Side-chain swaps in a minibinder against a surface-adhesin protein E-like domain

The starting design is a helical minibinder of 94 residues, modelled against a surface-adhesin protein E-like domain-containing protein from Pseudomonadota. Every structure and binding outcome here comes from calculation, and none from experiment.

Target sequence: MVKPTVFAFFTLIFAANNLNASQWTKVAKGSNFFEYYGNISKSGRIASLDCLRDYVKDSVKKTQNFLSKKHSLKFDCARKKFRETSVEYFEDNMMAGALLKKQNLTMDWKLVDPNSLNELLFKKACK

Starting binder: MPSPAAQRRAERKADRFLESLQRRVERRRERGEISQDEEGEARDAAINIYLNLLAMIRRGEVDEEIIEELIQEAAEAFDLSEDEAREAIEAVLA

Backbone model:
Amino acid sequence: MVKPTVFAFFTLIFAANNLNASQWTKVAKGSNFFEYYGNISKSGRIASLDCLRDYVKDSVKKTQNFLSKKHSLKFDCARKKFRETSVEYFEDNMMAGALLKKQNLTMDWKLVDPNSLNELLFKKACK
Amino acid sequence: MPSPAAQRRAERKADRFLESLQRRVERRRERGEISQDEEGEARDAAINIYLNLLAMIRRGEVDEEIIEELIQEAAEAFDLSEDEAREAIEAVLA
């Protein structure tokens, strides 16, 4: 005689947009980190994108206090210019742990350098 | 144990030092001395130095081995002599 197993069905209330890790697309790597992009939006000729750098755990210098950082970028798609609006530094991988520092940046629009990460991100955000 | 006022003064010095490093990076980028990617790396180095200085200030403890590494990082990333970097870092912690 087989006993039925009772599974407790837990309904978890999640906001539809709370799984940012599932929205990250790997775009580049360095010797001890990966780069991802996500959160693309576009309004007229201005696009927005986040770029997340995630360091390999135990690969950073002992003086480095953060394992991930997120850059918020805006692109002028018509003029091929960008501006970084903020950067956030996180204690752990993939934005986990404490937010160690957020810098809000006031920058003029700058031309995107050829063959740069910013050019790659421009193409993703602007098409 | 440093007083709260002394701690706040040191934290303000650390804030100003971070701002000075960021302005130095911006000038080098504007002059074409570093690329956009190199600018990003230098900004990260500035934050790394800043966070270490804040940790020392808040604990009231100085880690000389870490300080020597921060001096080297500052000299390398911001085109400072080791003497200039040492003087600036020690002024924050004084």

The binder lays its second helix across the target's strands and an adjoining loop. Along this helix, Q36 touches target F82, D44 forms a salt bridge with target K69, and I47 rests against target Y89, K101 and Q103. Binder N48 and N52 hydrogen-bond to the target loop that includes T63 to N65, while binder L51 meets target N65 and L100. The first helix adds a hydrogen bond from Q22 to target Q103, and the third leans on target K62 and T63. Each trial makes a swap in the best design so far, called the parent, and is judged against it.

Trial 1, Q22→E, leaves predicted affinity about the same. Glutamate keeps the hydrogen bond to target Q103, which suggests that either an acid or an amide can partner that side chain. Binder N48 loses bonds to target T63 and Q64 without an evident net cost, and the parent keeps Q22.

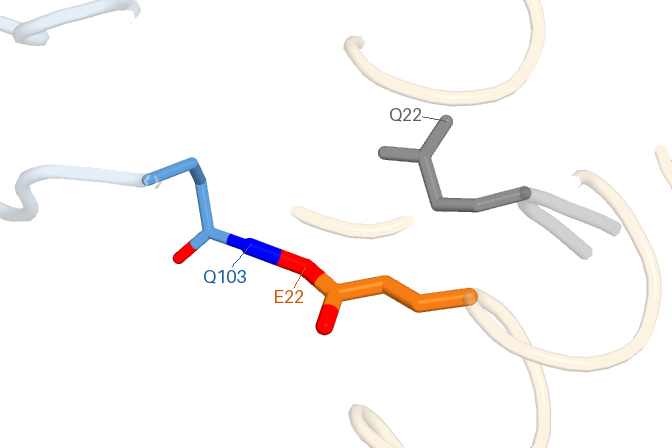
Q22→E beside target Q103, with the old side chain in gray, the new one in orange and the target in blue. These views use one predicted model apiece and draw its polar contacts as dashes; the text counts only contacts that most of the models share.

In trial 2, L51→I, the modelled interface deteriorates. Both isomers touch target N65 and L100, so the contacts alone do not explain the difference. Isoleucine branches closer to the backbone and may fit this spot less snugly.

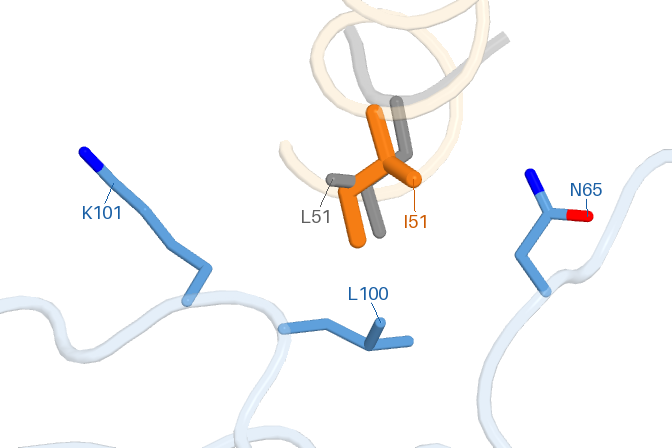
L51→I with target N65, L100 and K101.

Trial 3 makes N48→F, which is disfavored by the calculation. Asparagine hydrogen-bonds to the backbone of target T63, Q64 and N65 and to the T63 side chain. Phenylalanine still lies against T63 and Q64 but cannot form those bonds. The loop's exposed backbone probably suits a small polar neighbor better than a ring.

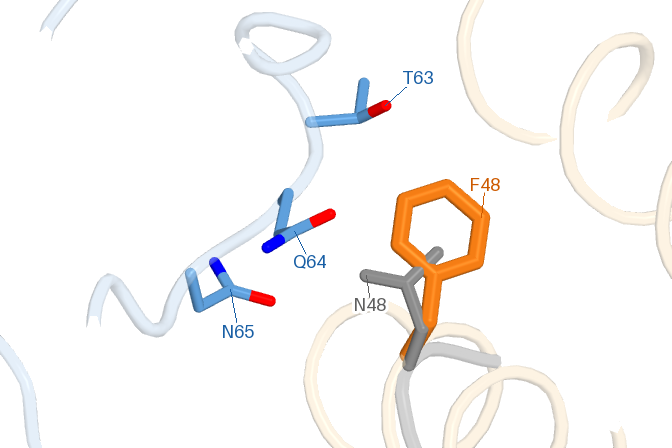
N48→F beside target T63, Q64 and N65.

With I47→L in trial 4, predicted affinity decreases sharply. Leucine keeps target Y89 and K101 but loses touch with Q103, and neighboring binder N48 gives up its bond to the backbone of target N65. Since the isomers are alike in size and hydrophobicity, shape is the likely cause.

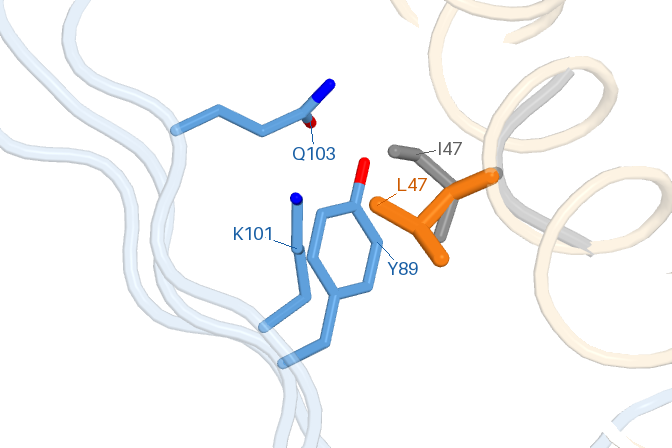
I47→L with target Y89, K101 and Q103.

Trial 5, N52→F, is inferior by the score. A hydrogen bond to the backbone of target T63 gives way to ring contacts with target T63 and N65, while binder N48 rearranges its bonds to the same loop. A bulky group one helical turn from N48 may crowd this polar region.

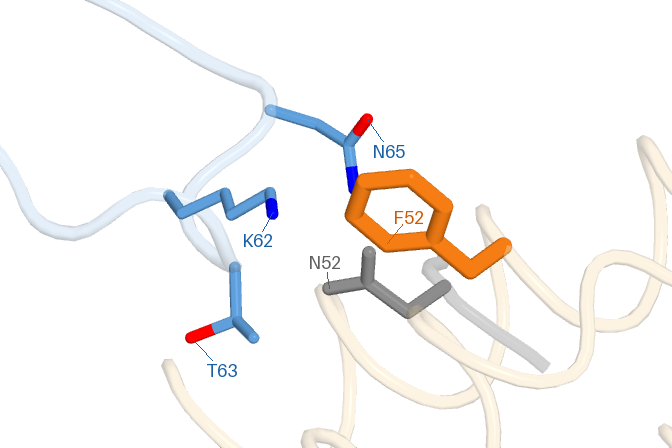
N52→F near target K62, T63 and N65.

Trial 6 introduces I47→M, and the modelled interface improves. Methionine covers target Y89, K101 and Q103 as isoleucine does, but its flexible, unbranched chain may let the helix settle differently. In keeping with that, binder D37 gains contact with target S116 and a bond to the L117 backbone, and binder E41 pairs with target R53, while some contacts with target K62 and T63 lapse. M47 is carried forward.

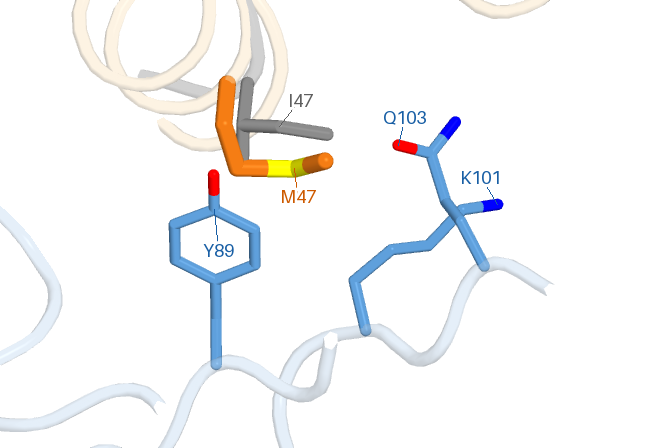
I47→M against target Y89, K101 and Q103.

Trial 7, R29→H, is favored by the calculation. On the first helix, arginine's salt bridge to target D113 becomes a hydrogen bond from histidine. Binder E41 loses its pairing with target R53, and binder N48 its bond to the target T63 backbone, so the contacts offer no clear reason for the gain. The shorter side chain may simply sit more easily beside the target loop. The parent now carries H29 and M47.

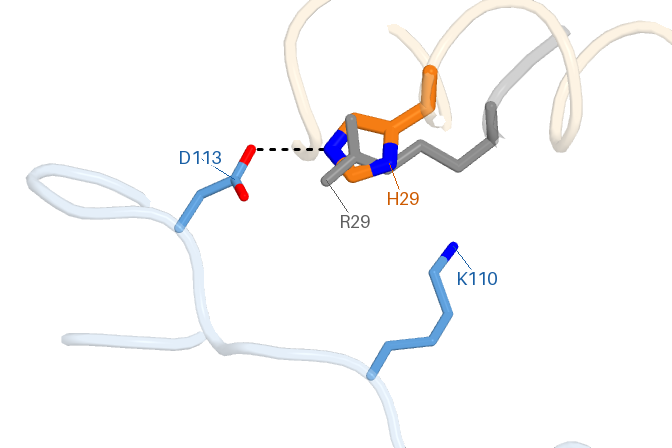
R29→H with target K110 and D113.

N52→S, in trial 8, makes little difference to the score. Serine bonds to target N65 instead of the T63 backbone, and binder N48 also gains bonds to N65. The loop appears to accept more than one arrangement of small polar groups. N52 stays.

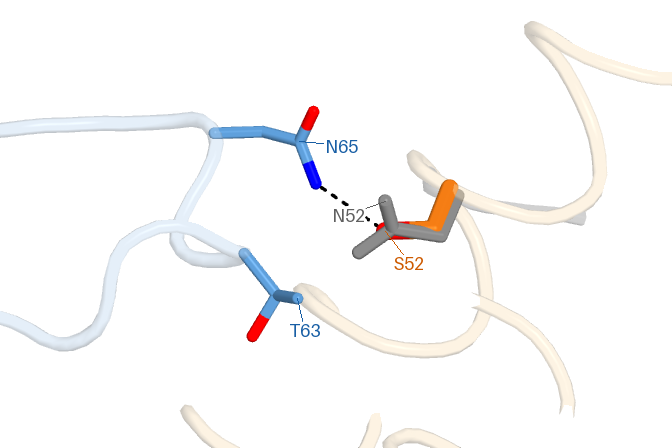
N52→S beside target T63 and N65.

Trial 9 tries D44→Q, and predicted affinity holds roughly level. In the parent, aspartate forms salt bridges with target R53 and K69 and hydrogen bonds with target Y55 and Y89. Glutamine instead bonds to target Y55, Q64 and K69, while binder E41 takes over the pairing with R53. That substitute network may offset the lost charge. The parent retains D44.

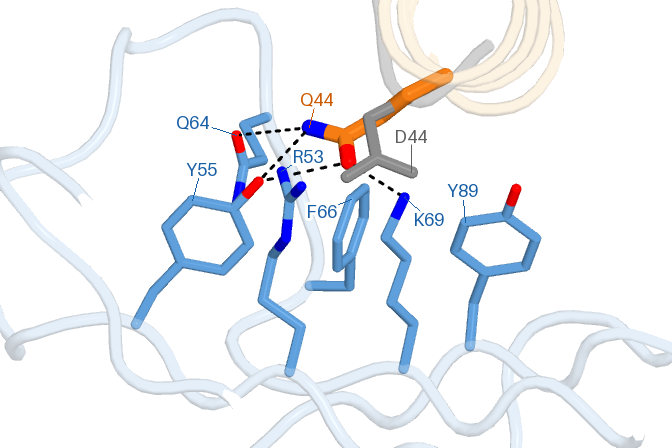
D44→Q among target R53, Y55, Q64, F66, K69 and Y89.

Trial 10, L51→A, is expected to hurt a great deal. Alanine reaches neither target N65 nor L100 and finds no other lasting partner. Binder D44 and N48 also lose hydrogen bonds, so leucine may both cover this patch and steady the helix against the target.

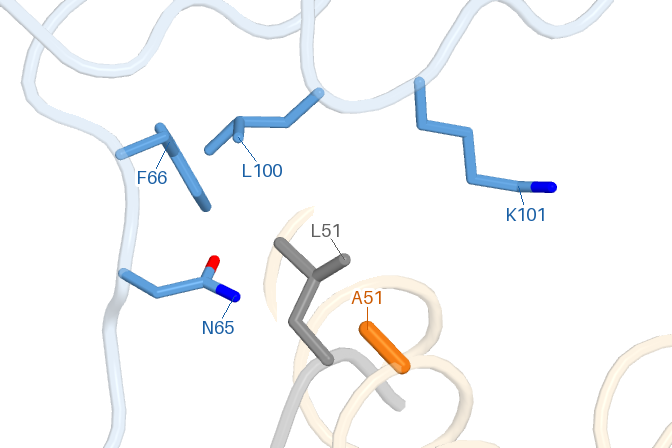
L51→A with target N65, F66, L100 and K101.

After Q36→T in trial 11, predicted affinity decreases. The parent's glutamine touches target F82 and D113 and hydrogen-bonds to target N118 and the backbone of L111 and D113. Threonine keeps only F82, and binder H29 and D37 lose their bonds in the same region. It seems too short to maintain the network or to replace it with other contacts.

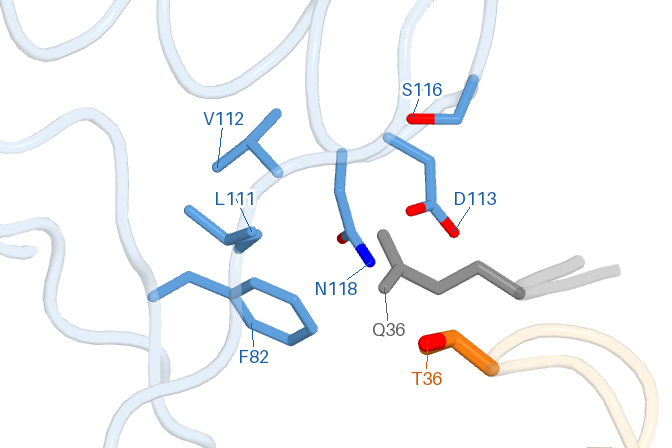
Q36→T among target F82, L111, V112, D113, S116 and N118.

Trial 12, S35→M, is neither favored nor disfavored by the calculation. Serine, in a binder loop, only grazes target D113, whereas methionine lies against it. A nonpolar chain probably gains little from meeting a charged loop residue, and the swap is not kept.

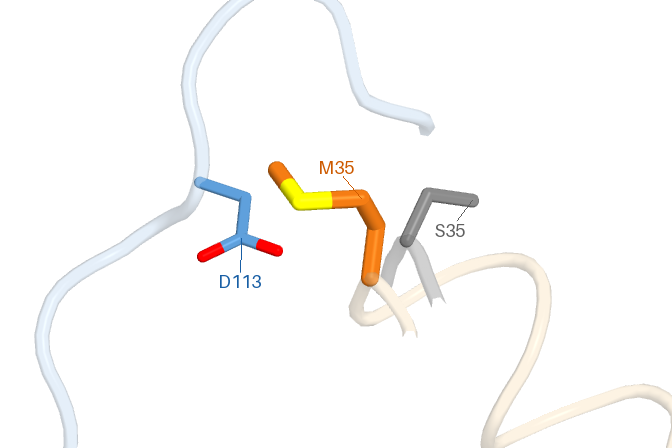
S35→M beside target D113.

In trial 13, G40→A leaves the modelled interface about as good as before. Glycine on the second helix sits at the edge of contact with target R53 and K69, and alanine only brushes K69. There appears to be room for a methyl group but little for it to do. G40 remains.

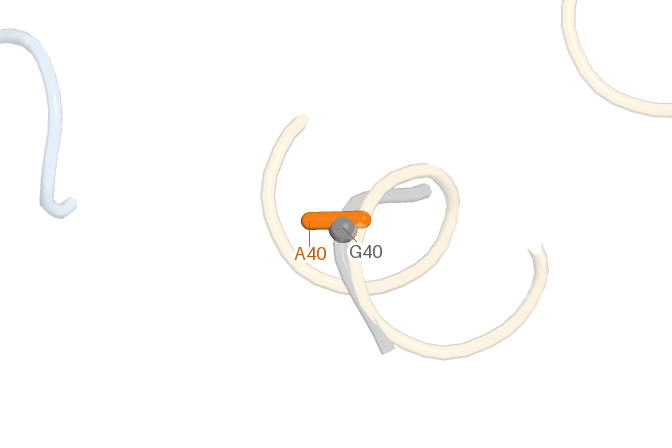
G40→A, with no target residue near enough to draw.

Trial 14 makes S81→P and scores on a par with the parent. Neither residue has a lasting target contact from this binder loop, which is consistent with the lack of effect. The parent is unchanged.

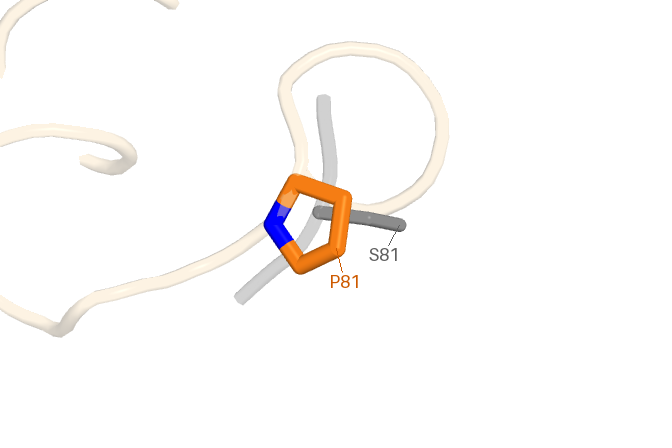
S81→P, with no target residue close enough to appear.

With N52→P in trial 15, predicted affinity hardly moves. Proline gives up the bond to the target T63 backbone and touches target T63 and N65, while polar contacts elsewhere are both gained and lost. Phenylalanine makes the same local exchange and fares worse, which points to its bulk rather than the missing bond. Proline is not carried forward.

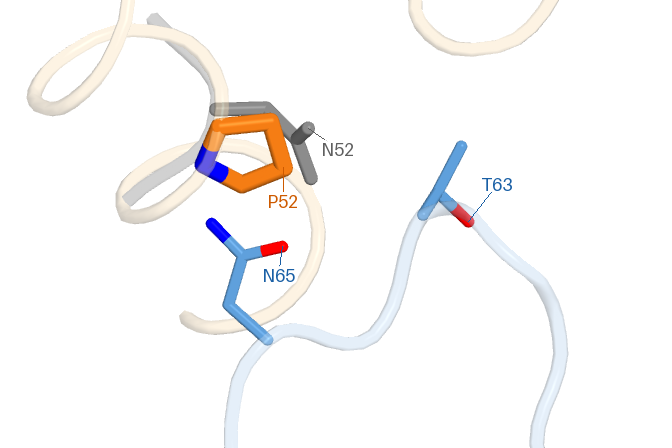
N52→P next to target T63 and N65.

Trial 16, M47→Y, is expected neither to help nor to hurt. Tyrosine lies against target Y89 and K101 and hydrogen-bonds to target Q103, which loses its bond to binder Q22. This strand surface seems open enough for a ring that spans it. M47 stays in the parent.

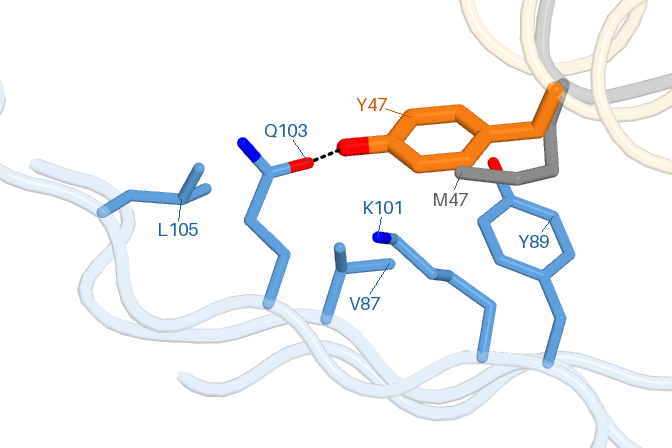
M47→Y with target V87, Y89, K101, Q103 and L105.

Trial 17 brings Q36→Y, which the calculation rates about even with the parent. Glutamine's bonds are gone, as are those of binder H29 and D37 nearby. The ring instead touches target F82 and M107, and its hydroxyl can bond to target E84. These new partners plausibly repay a loss that threonine cannot. Q36 is retained.

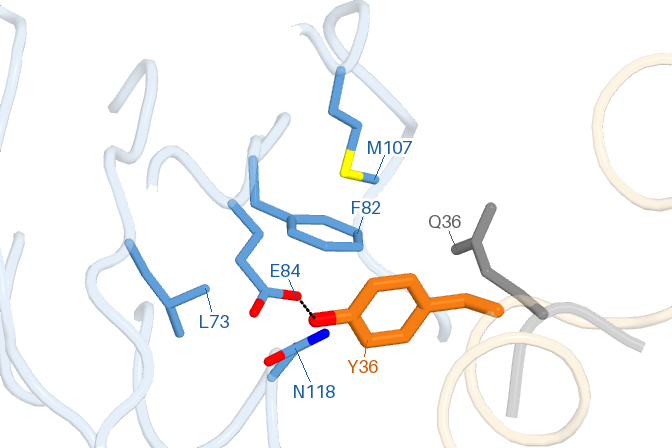
Q36→Y, with the old binder laid onto the new pose, near target L73, F82, E84, M107 and N118.

In trial 18, Q36→E, the modelled interface deteriorates severely. Glutamate bonds to target S116 and N118, but it puts a negative charge beside target D113 and cannot donate hydrogen bonds to the loop backbone as glutamine can. Binder D37 also loses target S116 and L117. With side-chain size nearly unchanged, repulsion and the missing donor are the likely causes.

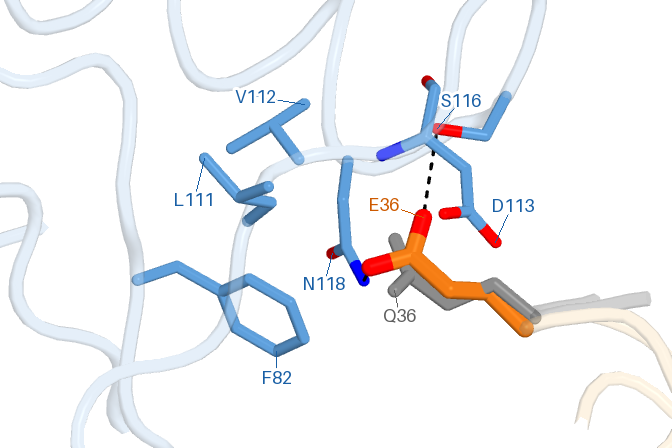
Q36→E among target F82, L111, V112, D113, S116 and N118.

Trial 19, M47→T, is far inferior by the score. Threonine still touches target Y89 and K101 and even hydrogen-bonds to Y89 and Q103, but binder H29 loses target D113 and binder D37 loses target S116 and L117. New polar bonds apparently do not make up for a smaller nonpolar surface here.

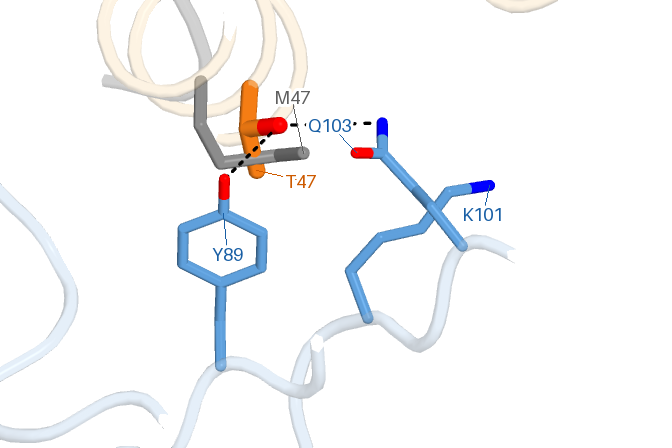
M47→T against target Y89, K101 and Q103.

The best design overall is the one from trial 7, carrying R29→H + I47→M. Its predicted affinity exceeds that of the start, and its interface is modelled with confidence.

Final binder: MPSPAAQRRAERKADRFLESLQRRVERRHERGEISQDEEGEARDAAMNIYLNLLAMIRRGEVDEEIIEELIQEAAEAFDLSEDEAREAIEAVLA

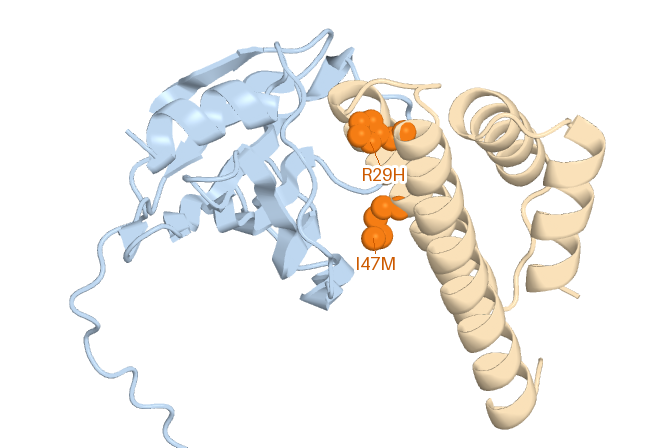
The whole final complex, with the target in pale blue, the binder in pale orange and the side chains changed by R29→H + I47→M as orange spheres.

The predictions favor a binder whose second helix carries the interface through positions 36, 44, 47, 48 and 51. Binder position 47 needs a sizeable, largely nonpolar side chain that spans target Y89, K101 and Q103. Methionine and tyrosine do about equally well and isoleucine trails methionine, while leucine and threonine are heavily penalized. At binder position 51, against target N65 and L100, leucine is preferred to isoleucine and strongly preferred to alanine. At both sites, even a swap between isomers matters.

The polar positions are predicted to suit side chains that match the target's backbone and charges. Binder 36 favors glutamine, or tyrosine through different contacts; threonine is to be avoided, and still more so glutamate beside target D113. Binder 48 favors asparagine over phenylalanine, and binder 44 accepts aspartate or glutamine facing target Y55 and K69. On the first helix, histidine is preferred to arginine at 29. Binder 52 tolerates small residues but not phenylalanine, and the swaps tried at binder 22, 35, 40 and 81 offer no predicted gain.